# Fitting a minibinder to an Ounavirinae phage protein

An arginine on one of the target's helices stood out at this site, offering a positive charge and a long side chain to pack against. Around it lay tyrosines, some greasy side chains and another arginine on a loop. The target was a phage protein from Ounavirinae, possibly a single domain of it, and the binder was an 84-residue minibinder.

Target sequence: MKDLIEKHERPIYLLYKPRKTLYYVSSTGIMIKQNDDLWVTGASYISTADGKVYARPYEMFNKENWEVLDRKQALEMIKKGEITL

Starting binder: QPPALIEIFLRIEPGKLLVVRIDLNNNATVAIATSSDGRKWDERVVARIPNLTDDEVNEIARVGARNDLDGMRELLERVYRKRQ

Modelled complex:
């Protein structure tokens, strides 16, 4: 997932497939502290439904539950009513 | 409120943000958000920029992603002037 997100042209979206929720990726390559001596990289993202901001390590995005979309794909899903509000 | 497909927050100074939102129709709202306590934020819309091209949307997203406040101000001014 890291390469899919970091190498994607902006704007970048994430689909969480189980709920059909759509997120705008606000930042990539952010440093996230796991414990006192461990920092890992991840992304921050914003819910398109309610504007809440989230962040997680890249290793917590799995291809089974998460999909990276471009703006055209995200718009298409919204217009088709495939995104949960 | 129409859903915002892009939301960008750039710090101008403590307690003051430039906010750029772009909706599903490529219409941008530019606002200034202020807060005295970091908890409650008041937003005031300072510009609306209708009918952005896809290229303009992508550039706004790229400038926001690199946290470039001065670049964003210049870009927003330019795209706003095009529509006058």
């Amino acid at each position: 997932m890291k390469d899919l997100i970091e190498k994607h042209e902006r704007p970048i979206y994430l689909l969480y497939k189980p709920r059909k929720t759509l997120y705008y990726v606000s930042s990539t390559g952010i440093m996230i502290k796991q414990n006192d001596d461990l920092w890992v990289t991840g992304a921050s993202y914003i819910s398109t439904a309610d504007g809440k901001v989230y962040a997680r390590p890249y290793e917590m995005f799995n291809k089974e539950n998460w999909e990276v979309l471009d703006r055209k794909q995200a718009l298409e899903m919204i217009k088709k009513g495939e995104i949960t509000l | 409120q129409p859903p915002a497909l892009i939301e960008i927050f750039l710090r101008i100074e403590p307690g003051k943000l430039l906010v750029v939102r772009i909706d599903l129709n490529n219409n941008a709202t530019v606002a200034i958000a202020t807060s005295s306590d970091g908890r409650k934020w008041d937003e005031r819309v300072v510009a609306r920029i209708p009918n952005l091209t896809d290229d303009e949307v992508n550039e706004i997203a790229r400038v926001g992603a690199r946290n470039d406040l001065d670049g964003m101000r210049e870009l927003l001014e330019r795209v706003y002037r095009k529509r006058q």

Every structure here, and every verdict on whether binding rose, fell or held, was computed rather than measured. Each mutant was built on the current lead, the best design up to that point, and compared with it.

## The first strand

The L5I mutant was predicted to bind far worse than the starting design. Binder L5 had nestled against target Y13, L75 and I78, with a backbone hydrogen bond to Y13, whereas the mutant had no reliable placement. Isoleucine branches closer to the backbone, so shape may have mattered more than greasiness.

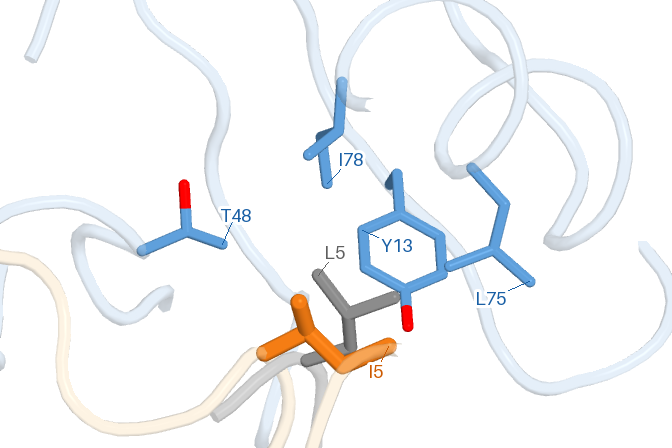
L5I near target Y13, L75 and I78, with the old side chain gray, the new one orange and target residues blue. In every panel, a dashed line is a polar contact in that particular model; the discussion ignores those that don't recur across predictions.

Against the starting design, I6E bound tighter in the prediction. The isoleucine had rested on target P11 and Y24. Glutamate kept Y24, hydrogen-bonded to Y13 and formed a salt bridge with R71, the helix arginine. Binder D23 gained a backbone hydrogen bond to R71, while L5 lost Y13 and D54 lost its R71 bridge. An acid apparently suited this polar spot, and the mutant became the current lead.

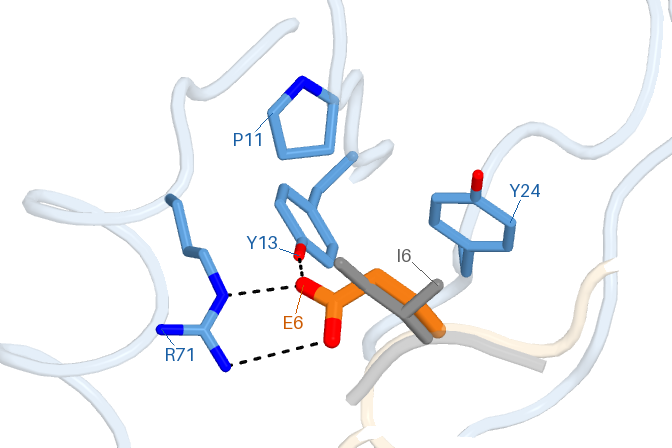
I6E with target P11, Y13, Y24 and R71.

After E6K and E7D together, the modelled interface was much less stable, and no trustworthy pose emerged. Binder E6 had paired with target R71, and E7 had leaned on I46. Lysine facing arginine was a plausible culprit, though the two swaps could not be separated here.

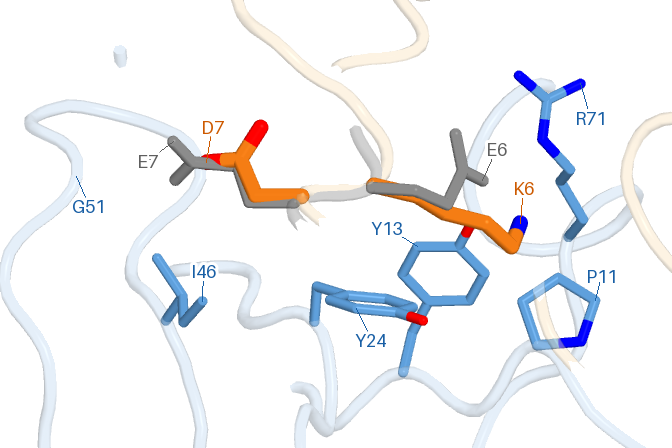
E6K and E7D laid onto the earlier design's pose, with target Y13, Y24, I46 and R71.

## The helix and the edges of the site

A65F, set against the current lead, was a far weaker binder by prediction. The alanine, on the binder's first helix, had touched target R10, the loop arginine. With phenylalanine the binder could not be placed confidently, so the ring may have been hard to accommodate in this design.

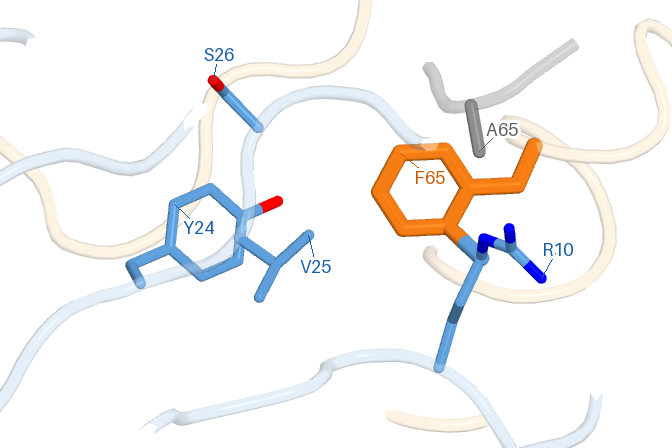
A65F beside target R10, Y24 and S26.

The computed consequence of A4S was essentially unchanged binding. Both side chains only grazed target T48 from a binder loop, leaving the added hydroxyl little to do. Alanine stayed.

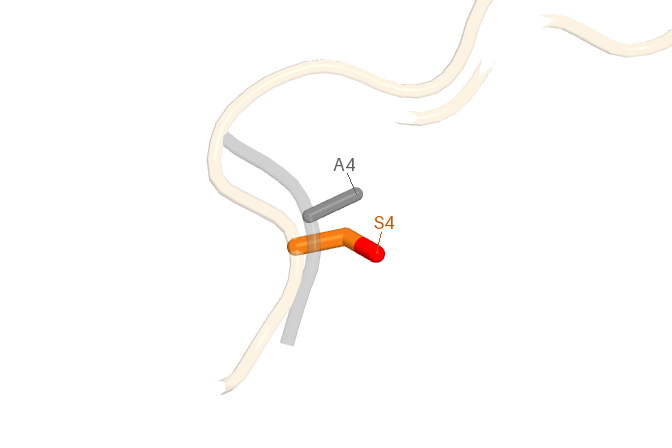
A4S, with no target residue close enough to draw.

The A65L mutant was expected to bind much worse. Again the alanine's contact with target R10 gave way to an uncertain pose, suggesting that this version of the binder tolerated bulk poorly there.

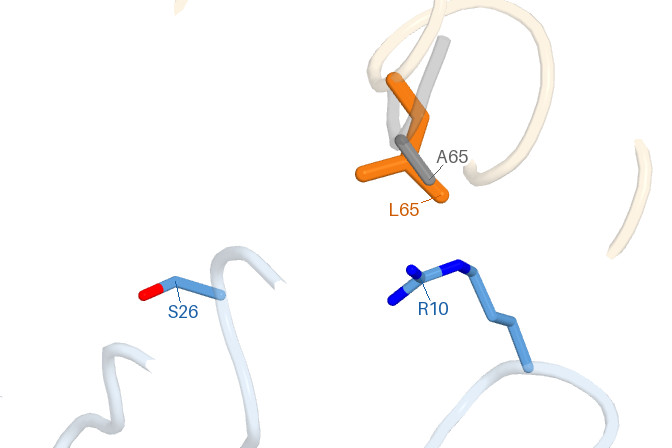
A65L beside target R10 and S26.

## Across the strand and helix

Versus the current lead, E7L with A61D bound far tighter in the prediction. Binder L7 touched target I46 as glutamate had, now matching grease with grease. On the helix, D61 kept alanine's contacts with target R10 and P11, adding a salt bridge to R10 and packing and hydrogen bonding with Y24. Binder L5 also picked up Y13 and R71, and I8 reached Y24. Either swap could have helped, and both were carried forward.

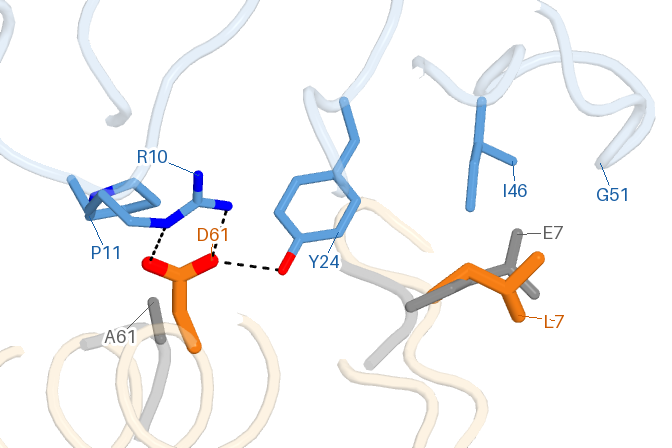
A61D and E7L with target R10, P11, Y24 and I46.

The interface after E6L and L7K was predicted to be less stable. Binder L6 still touched target Y24 but lost glutamate's links to Y13 and R71, while K7 remained against I46. Contacts shuffled elsewhere: binder D54 regained its R71 bridge, for example, but D23 lost its hydrogen bond. Removing the acid and putting a charge beside I46 were both possible costs.

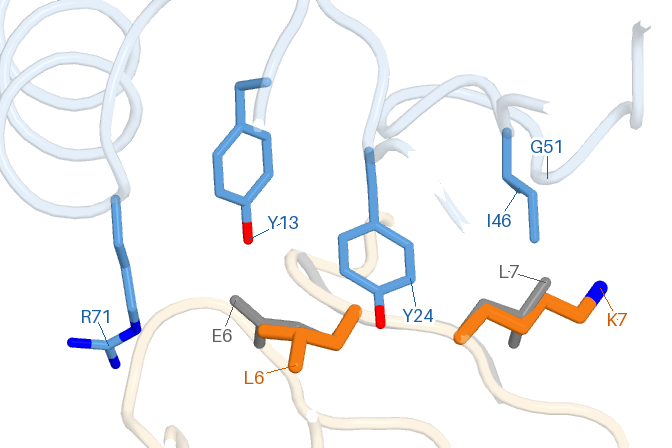
E6L and L7K with target Y13, Y24, I46 and R71.

## Around the two arginines

D23K was a much weaker binder than the current lead in the model, with no dependable pose. Binder D23, on the second strand, had hydrogen-bonded to target R71 through backbone, so that contact alone did not explain the drop. An added positive charge in R71's neighborhood may have been unwelcome.

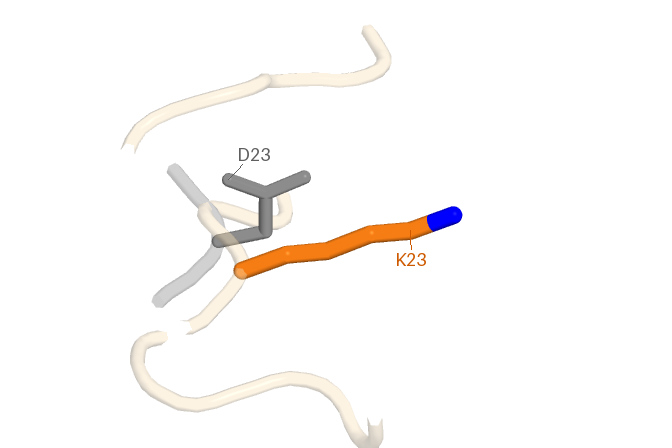
D23K, with no target residue near enough to appear.

E6K by itself brought sharply weakened predicted binding. Glutamate had engaged target Y13, Y24 and R71, but the lysine mutant found no convincing placement. Reversing this charge was enough without any swap at position 7, probably because attraction to R71 became repulsion.

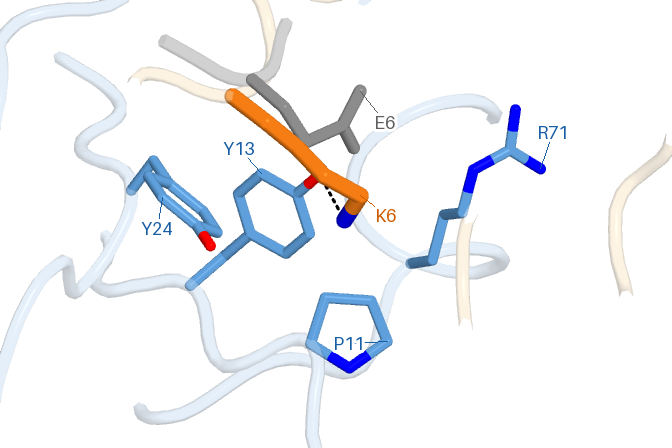
E6K with target P11, Y13, Y24 and R71.

The D61N mutant was predicted to bind far worse. Asparagine still touched target R10 and P11 and hydrogen-bonded to Y24, but the R10 salt bridge and the packing on Y24 were gone. The two side chains are nearly the same size, which pointed to the negative charge as the valuable feature.

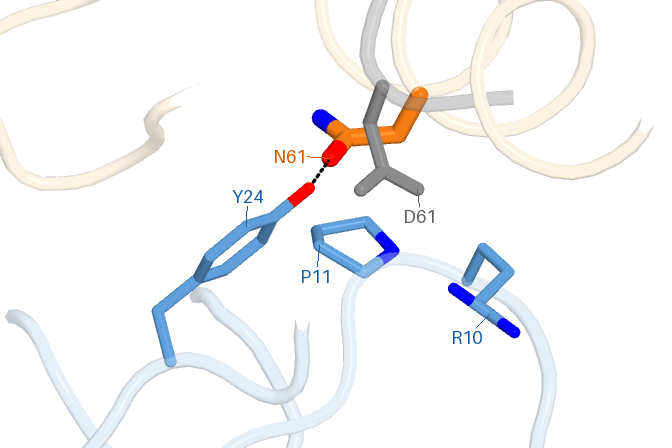
D61N with target R10, P11 and Y24.

D54E and the current lead bound about equally in the calculation. This helix aspartate now only brushed target R71, and glutamate made no lasting target contact. With little apparently at stake, aspartate was kept.

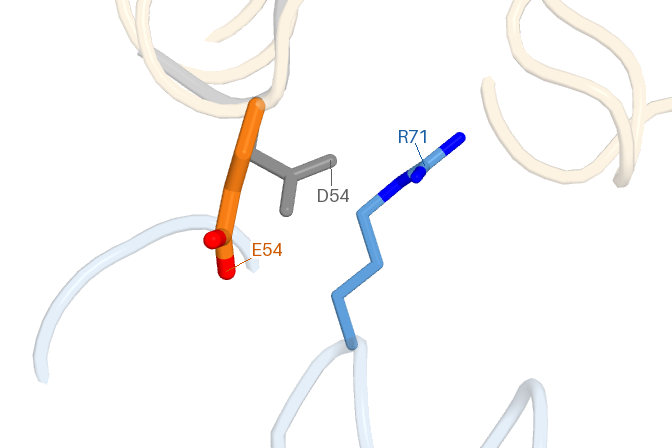
D54E near target R71.

## The hydrophobic contacts

With L7I, the modelled interface was about as stable as before. Both isomers sat against target I46, so this spot seemed less fussy about branching than binder position 5. Leucine remained.

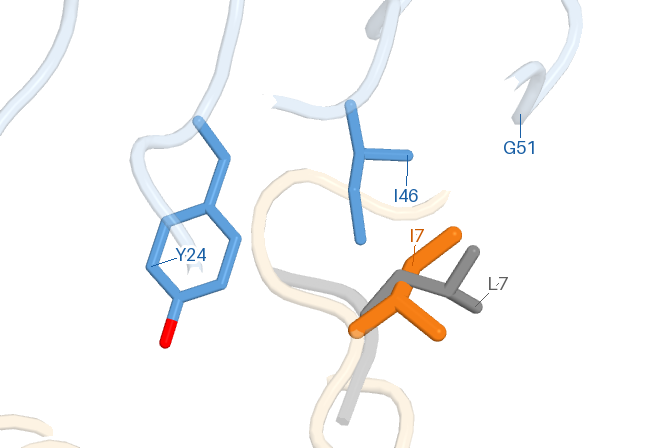
L7I with target Y24, I46 and G51.

L24I with A65F, set against the current lead, was a stronger predicted binder and took its place. In a binder loop, I24 covered target L75 and I78 just as leucine had. F65 kept alanine's contact with target R10 and extended to S27 and T28.

A65F had fared badly alone, but the binder had since acquired L7 and D61, and now I24. Those changes may have let the ring settle, although neither new swap was tested separately on this background.

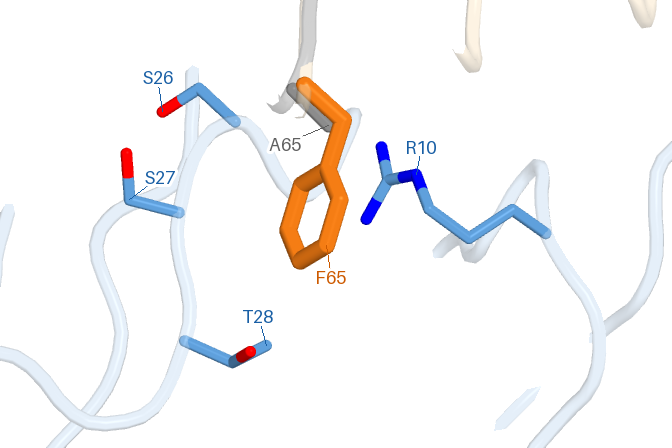
A65F with target R10, S26, S27 and T28.

## The polar contacts

The predicted consequence of D61L was greatly weakened binding. Aspartate had engaged target R10, P11 and Y24, but leucine touched only P11. Binder I8 also lost Y24 and F9 lost I46, and new contacts such as F65 with target S26 did not compensate. A hydrocarbon could supply neither the salt bridge nor the hydrogen bond.

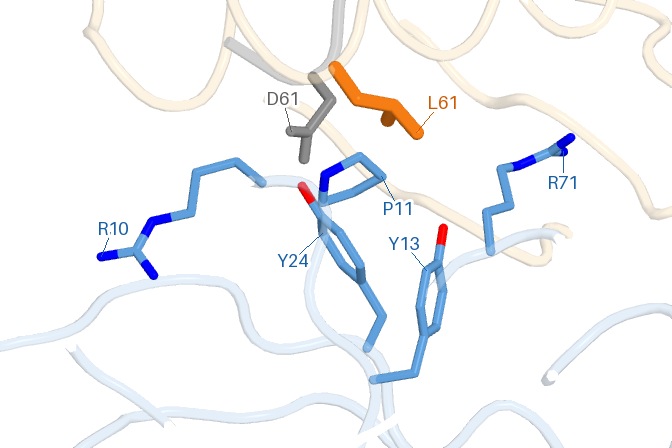
D61L with target R10, P11, Y13, Y24 and R71.

The mutant combining E6D and D61N was expected to bind worse. Binder D6 preserved glutamate's contacts with target Y13, Y24 and R71, while N61 again lacked the R10 bridge. That missing charge was the likelier cause. The drop was milder than for D61N alone, but the lead had changed in between, so E6D could not be credited.

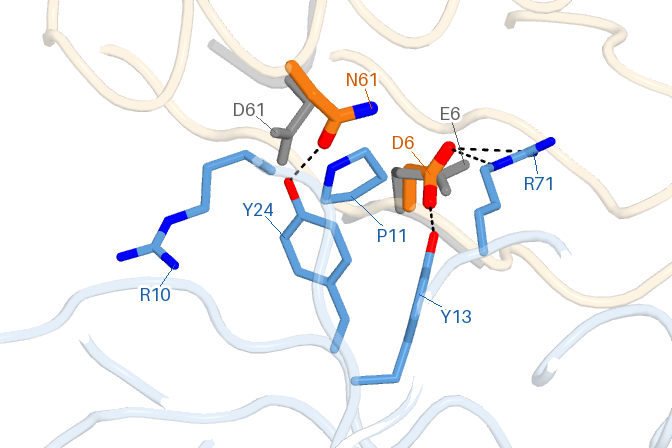
E6D and D61N with target R10, P11, Y13, Y24 and R71.

Versus the current lead, D61P bound far more weakly in the prediction. Proline touched target R10 and P11 but gave up the salt bridge and all contact with Y24, and neighboring contacts shifted. It may have strained the binder's helix as well as removing the acid.

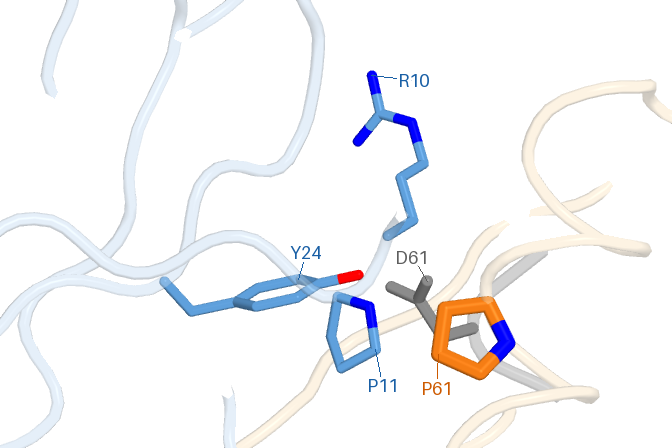
D61P with target R10, P11 and Y24.

After A4P and N26V, the computed interface was less stable. Binder position 4 still only skimmed target T48. On the third strand, N26 had hydrogen-bonded to target R71, which valine scarcely reached, and F65 lost T28. The missing hydrogen bond was a reasonable suspect, though proline's stiffness could also have contributed.

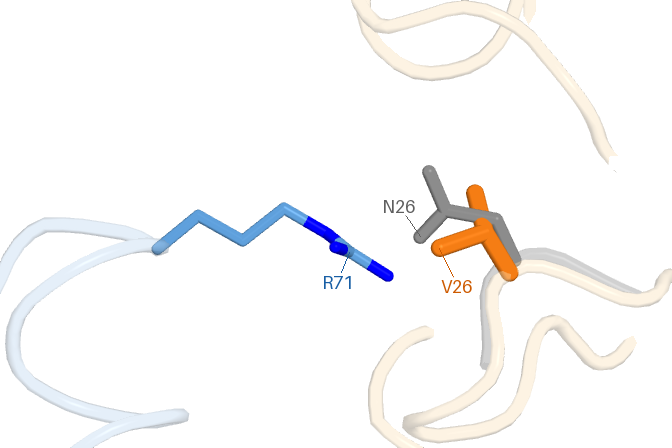
N26V beside target R71.

## What this target wants

The best design overall carried I6E, E7L, L24I, A61D and A65F. It was predicted to bind far better than the start, with a confidently modelled interface.

Final binder: QPPALELIFLRIEPGKLLVVRIDINNNATVAIATSSDGRKWDERVVARIPNLTDDEVNEIDRVGFRNDLDGMRELLERVYRKRQ

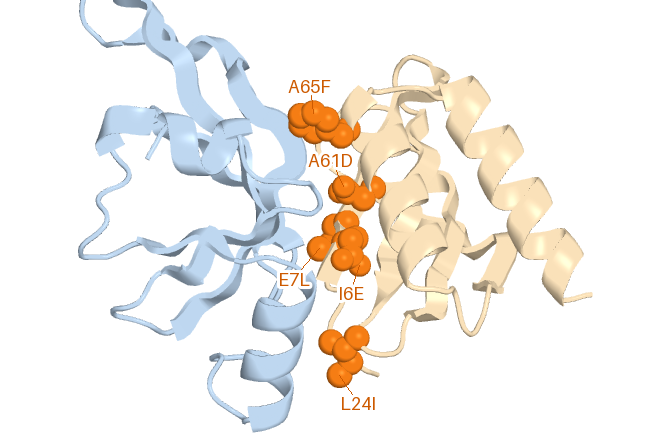
The final complex, with the target pale blue, the binder pale orange and side chains that differ from the start as orange spheres.

The predictions favored an acid for each target arginine: binder E6 for R71 and D61 for R10, each also hydrogen-bonding to a target tyrosine. Binder D23 and N26 supplied further hydrogen bonds to R71, and V57 packed against it.

Around these, the models favored hydrophobic side chains: binder L5 and I24 on target L75 and I78, leucine or isoleucine at 7 alongside F9 on target I46, and I8 on target Y24. Phenylalanine at binder position 65 suited only the later background, while positions 4 and 54 tolerated conservative swaps. The choices to avoid in the binder, by prediction, were lysine at 6 or 23, isoleucine at 5, and losing the negative charge at 61.